A Two-Helix Minibinder for an ArsR/SmtB Family Transcription Factor

A glycine, with no side chain to cover its backbone, sat in a short loop amid the leucines and alanines of the site. The target was an ArsR/SmtB family transcription factor from Bacteroidota, possibly a single domain of it. All structures and binding effects described here were computed, and none should be taken as an experimental finding.

Target sequence: MESIAAVLALAGNEVRLKMLFLLLDQQQLCVCDLADVLQMNVSAISQHLRKLKDGGVVQARKVGQTVFYTLTPALRPLVEPLLASVSIPLTASVS

Starting binder: PNYSEELLKKIIKDAKRFLRVVFRIMSEVMSEEEAKEVIEEYAEVLKEFIKEALKEEKEEEEQ

The predicted pose of the binder on its target:
Amino acid sequence: MESIAAVLALAGNEVRLKMLFLLLDQQQLCVCDLADVLQMNVSAISQHLRKLKDGGVVQARKVGQTVFYTLTPALRPLVEPLLASVSIPLTASVS
Amino acid sequence: PNYSEELLKKIIKDAKRFLRVVFRIMSEVMSEEEAKEVIEEYAEVLKEFIKEALKEEKEEEEQ
């Protein structure tokens, strides 16, 4: 895990923080899932994922032909309490 | 703590920016008054998280 200052700087972005909420709520997602839910193009989401991965905030796993991302476990205490306060259903965001 | 004043100022700056983003997201799904209450409660969680992270960094330096 990078320094705490670097982690806060990476998570202090609206798109990236929403991505962390989604990854914790759904445990793992691929880039296409994130793009669909956030209504953004895959290229933009990929750039954010690269920053988060390089900073140790998310981890990538290849499952078959798909790369899935998860929130780094040490960061659950940072994000999990906020997720409990946020009532944004993923299906409502898609609608 | 053993941390320099400059490091602590940077952490506080980044934490304030992070909380501003949290407030913006919460305000999309609740009133600003409710979002403010969430932020006030969460600030304690954030402080403890930062304290634990800094403690781990110190332990790694004391090998």

Each step made its swaps in the binder, using the best design so far, the parent sequence, as both template and comparison. Residues belong to the binder unless marked as the target's.

Step 1. Y42->K/F49->N, both in helix 2, came out far behind in the prediction. Y42 had hydrogen-bonded to the backbone of target L78 and packed against target L78, P81 and L82, while F49 had covered target I4, L75, P77 and L78. In a shifted pose, lysine bonded to the backbone of target P81 and A84, and asparagine only grazed the surface. Polar side chains probably replaced the rings poorly on this nonpolar patch.

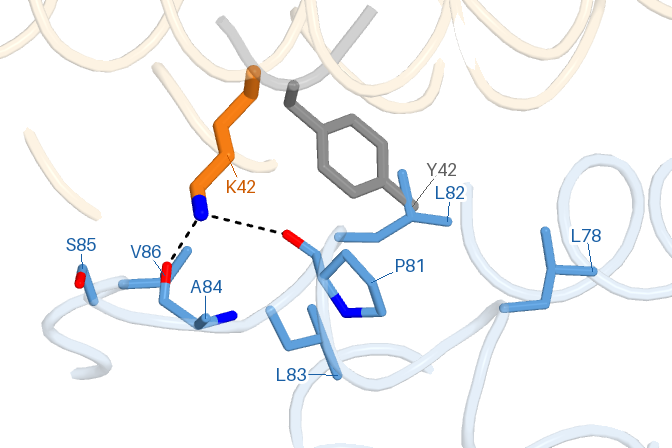
Y42->K near target L78, P81 and L82, with the old side chain gray, the new one orange and target residues blue. These views use one predicted model apiece and draw its polar contacts as dashes; the text follows the consensus of the predictions, so the two can differ.

Step 2. With V21->S/I25->T in helix 1, predicted affinity fell. Serine gained a hydrogen bond to the backbone of target G12 but gave up valine's packing on target N13, E14 and L17. Threonine kept target L17 and K18 while losing target E14 and F21. The new bond apparently did not repay the lost packing.

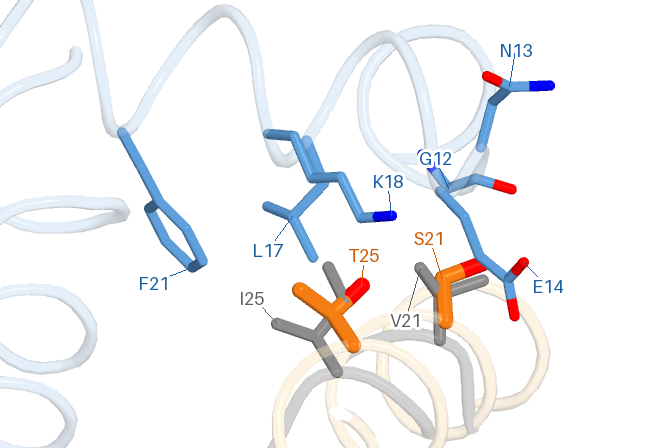
V21->S and I25->T beside target G12, E14, L17, K18 and F21.

Step 3. F18->L/M30->K was strongly disfavored by the calculation, which found no reliable binding arrangement. F18, in helix 1, had lain against target L8, A11, G12, L17 and L78, whereas the loop residue M30 had only brushed target S85. Losing the broad ring was the likelier cause.

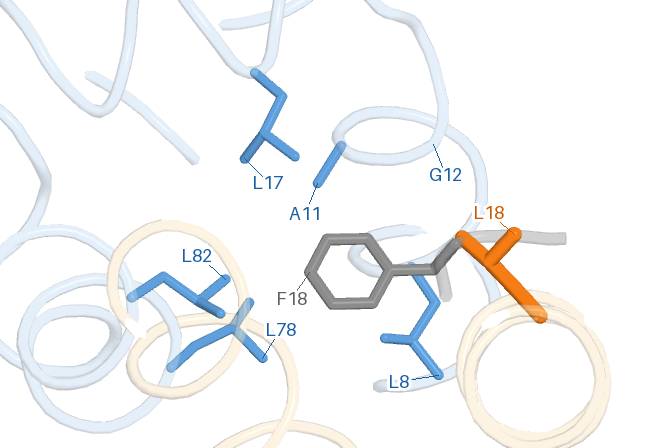
F18->L overlaid on the parent's pose, among target L8, A11, G12, L17 and L78.

Step 4. For A15->S/L46->Q, predicted affinity was far lower, and the binder could not be placed with confidence. Both original residues had lightly touched target L8, and L46 also target L78. Such faint contacts explained little, though the polar replacements may have disturbed packing between the binder's helices.

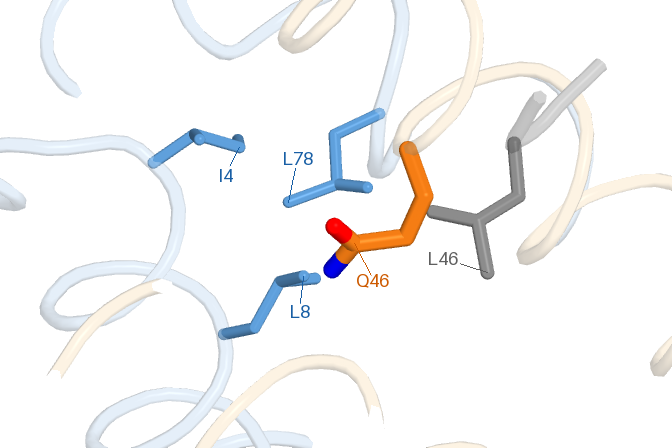
L46->Q overlaid on the parent's pose, near target I4, L8 and L78.

Step 5. The calculation strongly disfavored M30->Q/F49->M and left the pose uncertain. Methionine preserved the hydrophobic character of position 49 but lacked the flat ring that had met target L75, P77 and L78. Shape may therefore have mattered, although the loop swap could have contributed.

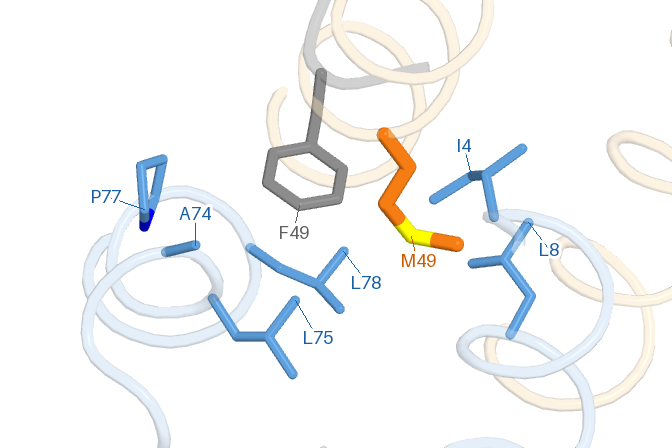
F49->M overlaid on the parent's pose, near target I4, L75, P77 and L78.

Step 6. I11->S/R17->T/L54->V came out behind in the prediction. I11, in helix 1, had packed against target I4 and A5, which the small, polar serine only skimmed. Positions 17 and 54 kept their faint contacts with target G12 and I4, respectively, making position 11 the most plausible source of the loss.

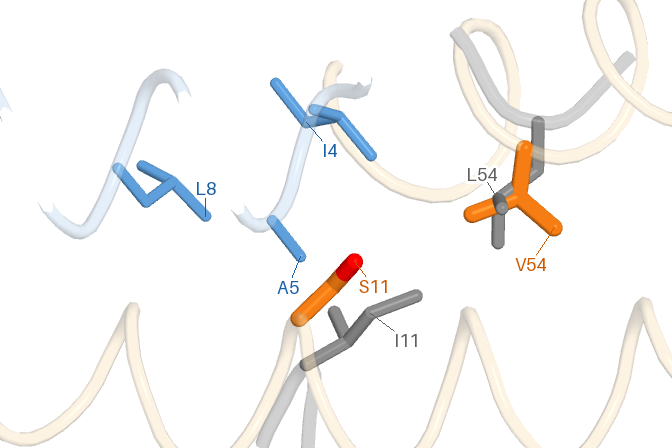
I11->S and L54->V beside target I4, A5 and L8.

Step 7. Under F18->L/L46->R/I50->L, predicted affinity fell steeply, and no dependable pose emerged. The swaps removed the ring at 18 again, put a charge near target L8 and L78, and reshaped the side chain at 50 that had rested on target L8. Any of these could have been responsible.

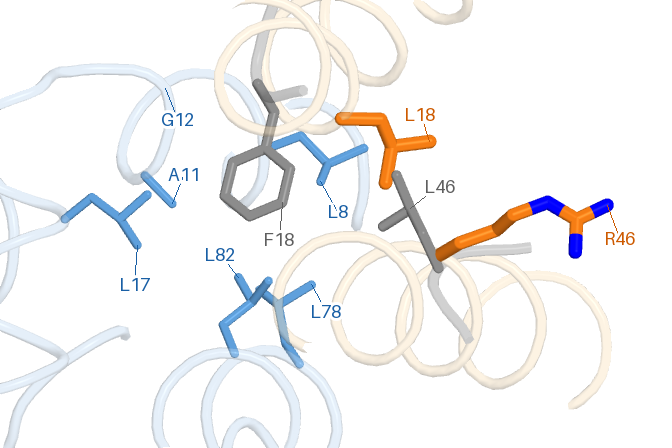
F18->L and L46->R overlaid on the parent's pose, near target L8, L17 and L78.

Step 8. A15->I/V38->D finished far behind in the prediction. Isoleucine, like alanine, hardly reached target L8. In helix 2, aspartate lost valine's contact with target S85, and M26 separated from target L82. These modest changes did not fully account for so large a drop.

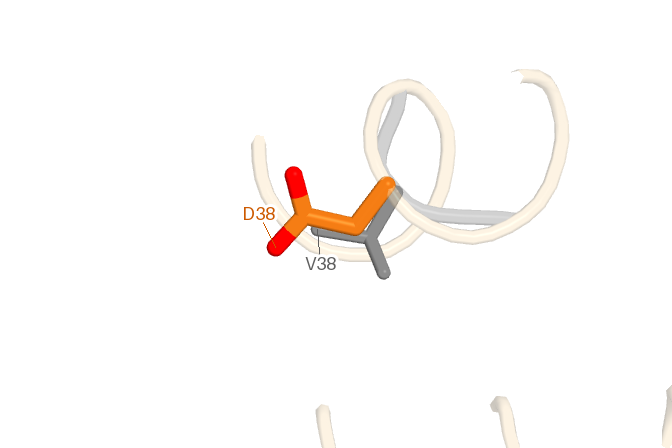
V38->D, with the old binder overlaid on the new pose and no target residue near enough to draw.

Step 9. After V21->I/E57->A, predicted affinity was much lower. Isoleucine still met target G12, N13 and E14 but lost target L17, and F18 left target G12. Near the end of helix 2, alanine could not make glutamate's hydrogen bond to the backbone of target I4. Crowding at the target's loop, the missing bond, or both may have been costly.

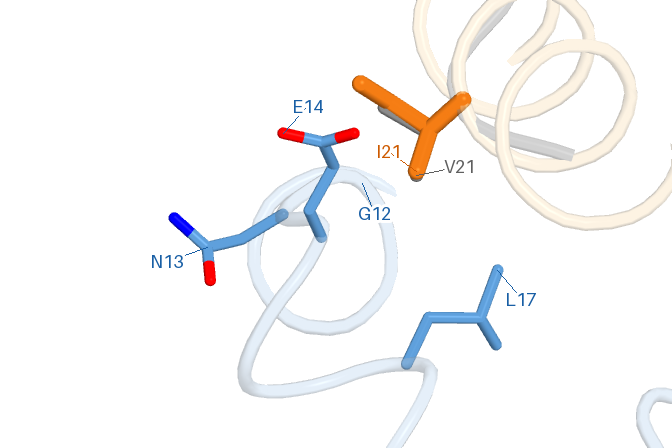
V21->I against target G12, N13, E14 and L17.

Step 10. V21->A/R24->Y/F49->D was heavily disfavored by the calculation, with no trustworthy pose. The swaps shortened the side chain over target G12, removed a positive charge beside target E14, and replaced the ring on target L78 with an acid. Burying that acid would be expected to be especially expensive.

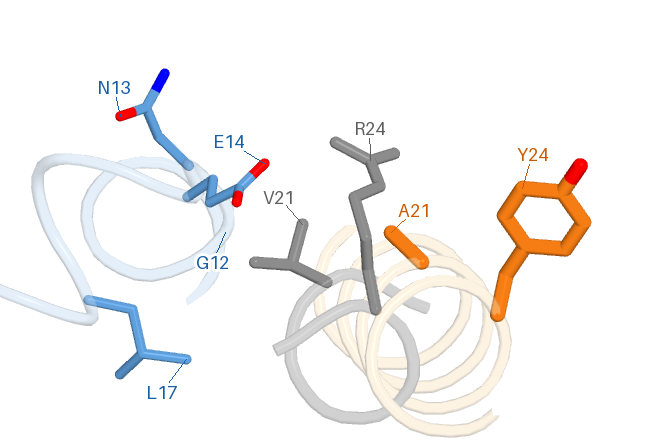
V21->A and R24->Y overlaid on the parent's pose, near target G12, N13, E14 and L17.

Step 11. Predicted affinity fell with F18->M/F49->L. Methionine retained only target A11 from the old ring's partners, and leucine moved over to target P81 and L82. E57 also lost its hydrogen bond to target I4. Both replacements were hydrophobic, suggesting that greasiness alone could not stand in for the pair of rings.

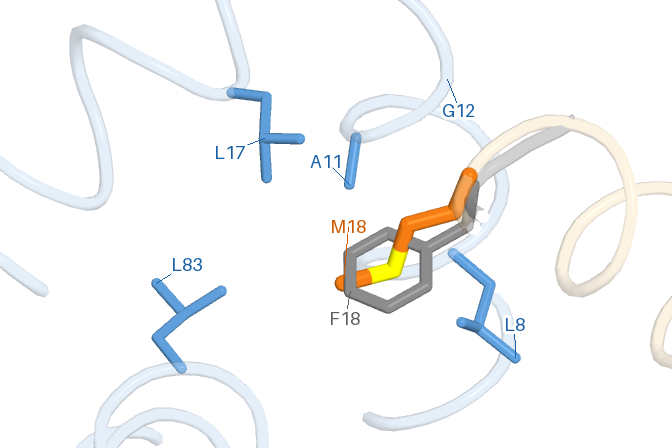
F18->M near target L8, A11, G12 and L17, with the old binder overlaid on the new pose.

Step 12. D14->Y/Y42->W/L54->F came out far behind in the prediction, without a credible placement on the target. Every swap added bulk, whether beside target L8 and A9, P81 and L82, or I4. Tryptophan also lacked tyrosine's hydroxyl, the likely donor to the backbone of target L78. The individual effects could not be separated.

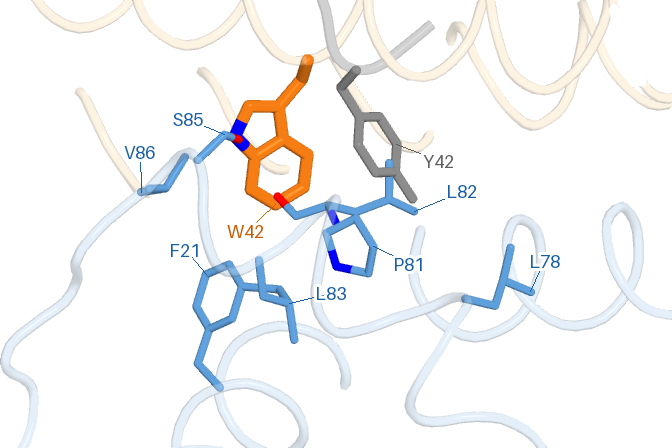
Y42->W near target L78, P81 and L82.

Step 13. With R24->F/Y42->K/F49->Y, predicted affinity dropped sharply. Phenylalanine stayed against target E14, and Y49 hydrogen-bonded to the backbone of target P77 and L78. However, K42 again bonded to target P81 and A84, the pose shifted, and F18 lost target G12 and L78. The resemblance to step 1 suggested that the shared swap at 42 drove the displacement.

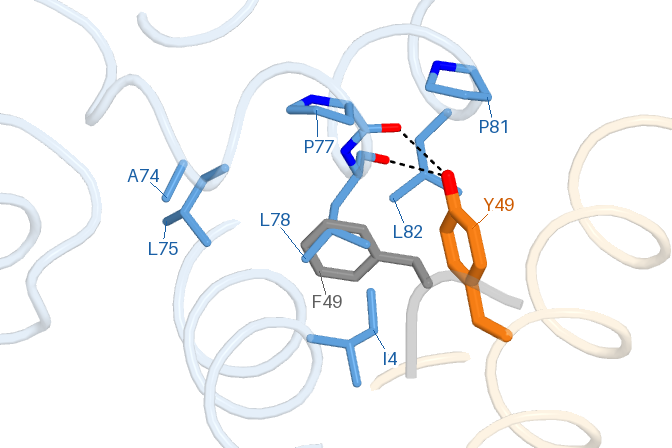
F49->Y near target I4, P77, L78 and L82.

Step 14. For I11->V/F18->Y/M26->L, all in helix 1, predicted affinity rose, and the variant became the parent sequence. Tyrosine kept all of phenylalanine's partners, unlike methionine earlier. V11 held target A5 but released target I4, L26 held target V86 but released target L82, and V38 left target S85. Keeping a ring at 18 probably preserved the fit, but the contacts did not explain the gain.

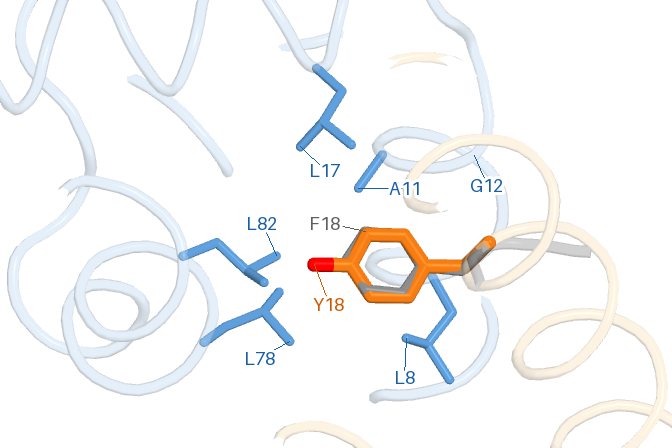
F18->Y among target L8, A11, G12, L17 and L78.

Step 15. D14->L/K36->E came out ahead in the prediction and was carried forward as the parent sequence. In helix 1, leucine kept aspartate's contacts with target L8 and A9 and added target A5. Position 36, in helix 2, had no lasting target contact with either charge. The likeliest benefit was a hydrophobic side chain replacing an acid against a nonpolar surface.

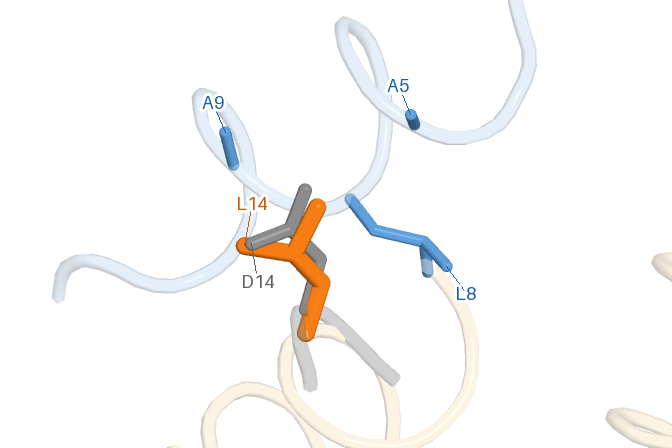
D14->L beside target A5, L8 and A9.

Step 16. R17->E/A53->Q left predicted affinity about level, so the parent sequence stood. Glutamate gave up arginine's glancing contact with target G12, and glutamine in helix 2 packed against target I4 as alanine had. Both positions seemed to lie at a tolerant edge of the interface.

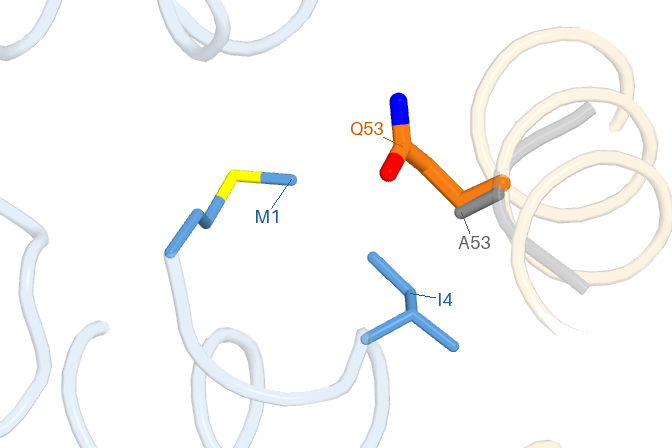
A53->Q near target M1 and I4.

Step 17. The calculation scarcely distinguished V22->A/K58->A from the parent sequence, which was retained. In helix 1, valine's packing on target L82 dwindled to light contact with target L17 and L82, and I50 lost target I4. Position 58 had no stable target contact before or after. Valine's extra bulk apparently contributed little.

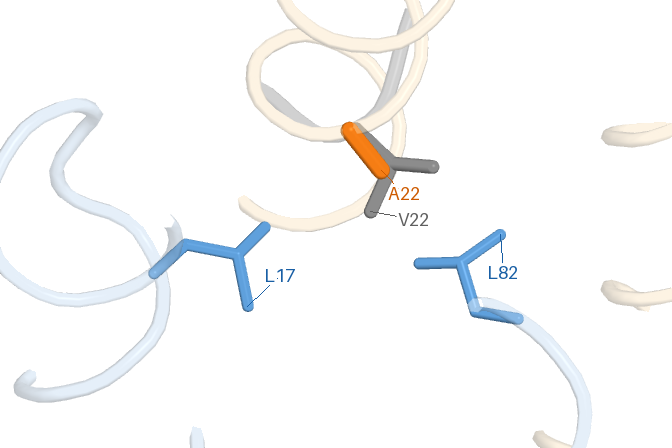
V22->A near target L17 and L82.

Step 18. With V22->A/I25->V/I39->V, predicted affinity was lower, and the swaps were dropped. A22 still met target L82, V25 kept target E14, L17, K18 and F21, and position 39 stayed off the interface. I50 lost target I4, as in step 17. The contacts gave no clear cause, though the shortened isoleucines may have loosened packing against the target or within the binder.

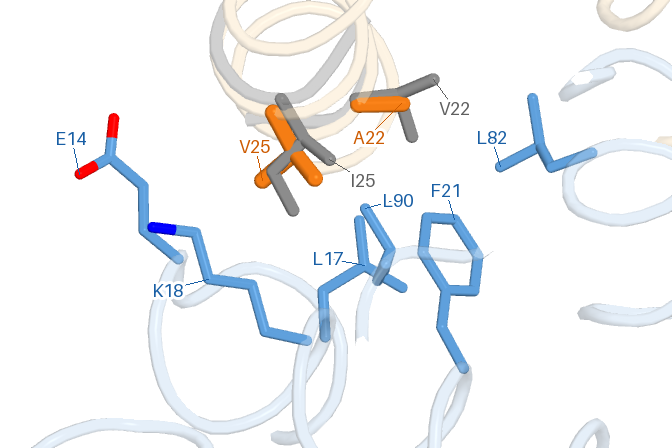
V22->A and I25->V near target E14, L17, K18, F21 and L82.

Step 19. V22->A/V45->K made little difference to predicted affinity and was not adopted. A22 again just grazed target L17 and L82, and I50 again lost target I4. In helix 2, lysine packed on target P81 as valine had, presumably using its hydrocarbon stem while its charge stayed in solvent.

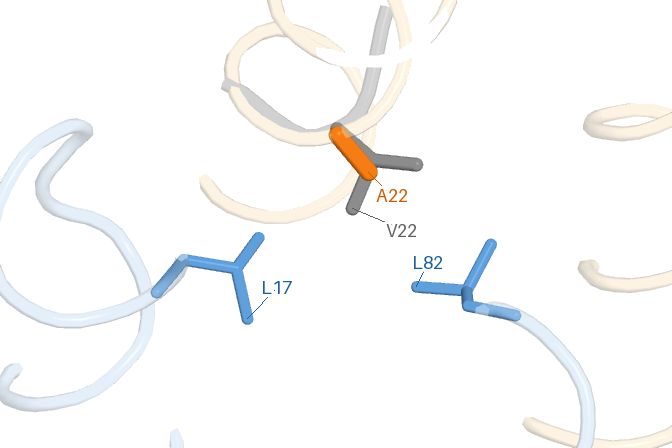
V22->A beside target L17 and L82.

The best design overall came from step 15 and carried I11->V/D14->L/F18->Y/M26->L/K36->E. It came out ahead of the starting binder in the prediction, with a confidently modelled interface.

Final binder: PNYSEELLKKVIKLAKRYLRVVFRILSEVMSEEEAEEVIEEYAEVLKEFIKEALKEEKEEEEQ

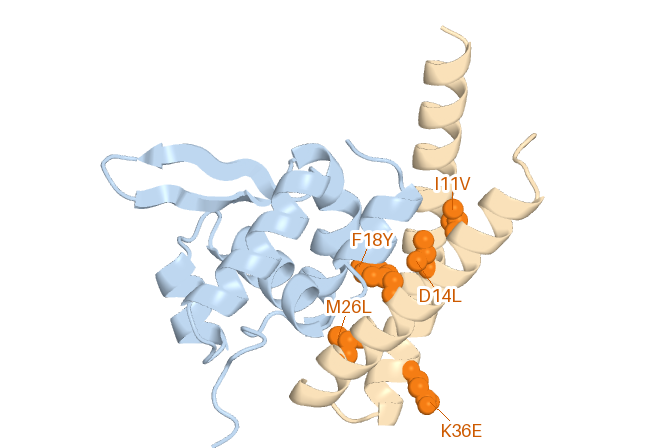
The final complex, with the target pale blue, the binder pale orange and side chains that differ from the start as orange spheres.

The predictions favored a hydrophobic face built around three rings: tyrosine or phenylalanine at 18 over target L8, G12 and L17, phenylalanine at 49 over target I4, P77 and L78, and tyrosine at 42 bonding to the backbone of target L78. Around these, they favored leucine at 14 against target A5, L8 and A9, valine at 21 on the target's glycine loop, and isoleucine at 25 against target L17 and F21. Polar contacts completed the modelled interface, with R24 and E28 forming salt bridges to target E14 and K18, and E57 bonding to the backbone of target I4. Positions 17, 22, 45, 53 and 58 appeared tolerant.

Because swaps always came in groups, each preference remained an inference. The predictions argued against replacing the rings with nonaromatic side chains, putting polar residues at 11, 21, 25 or 46, adding several bulky residues at once, and trading established packing for new hydrogen bonds.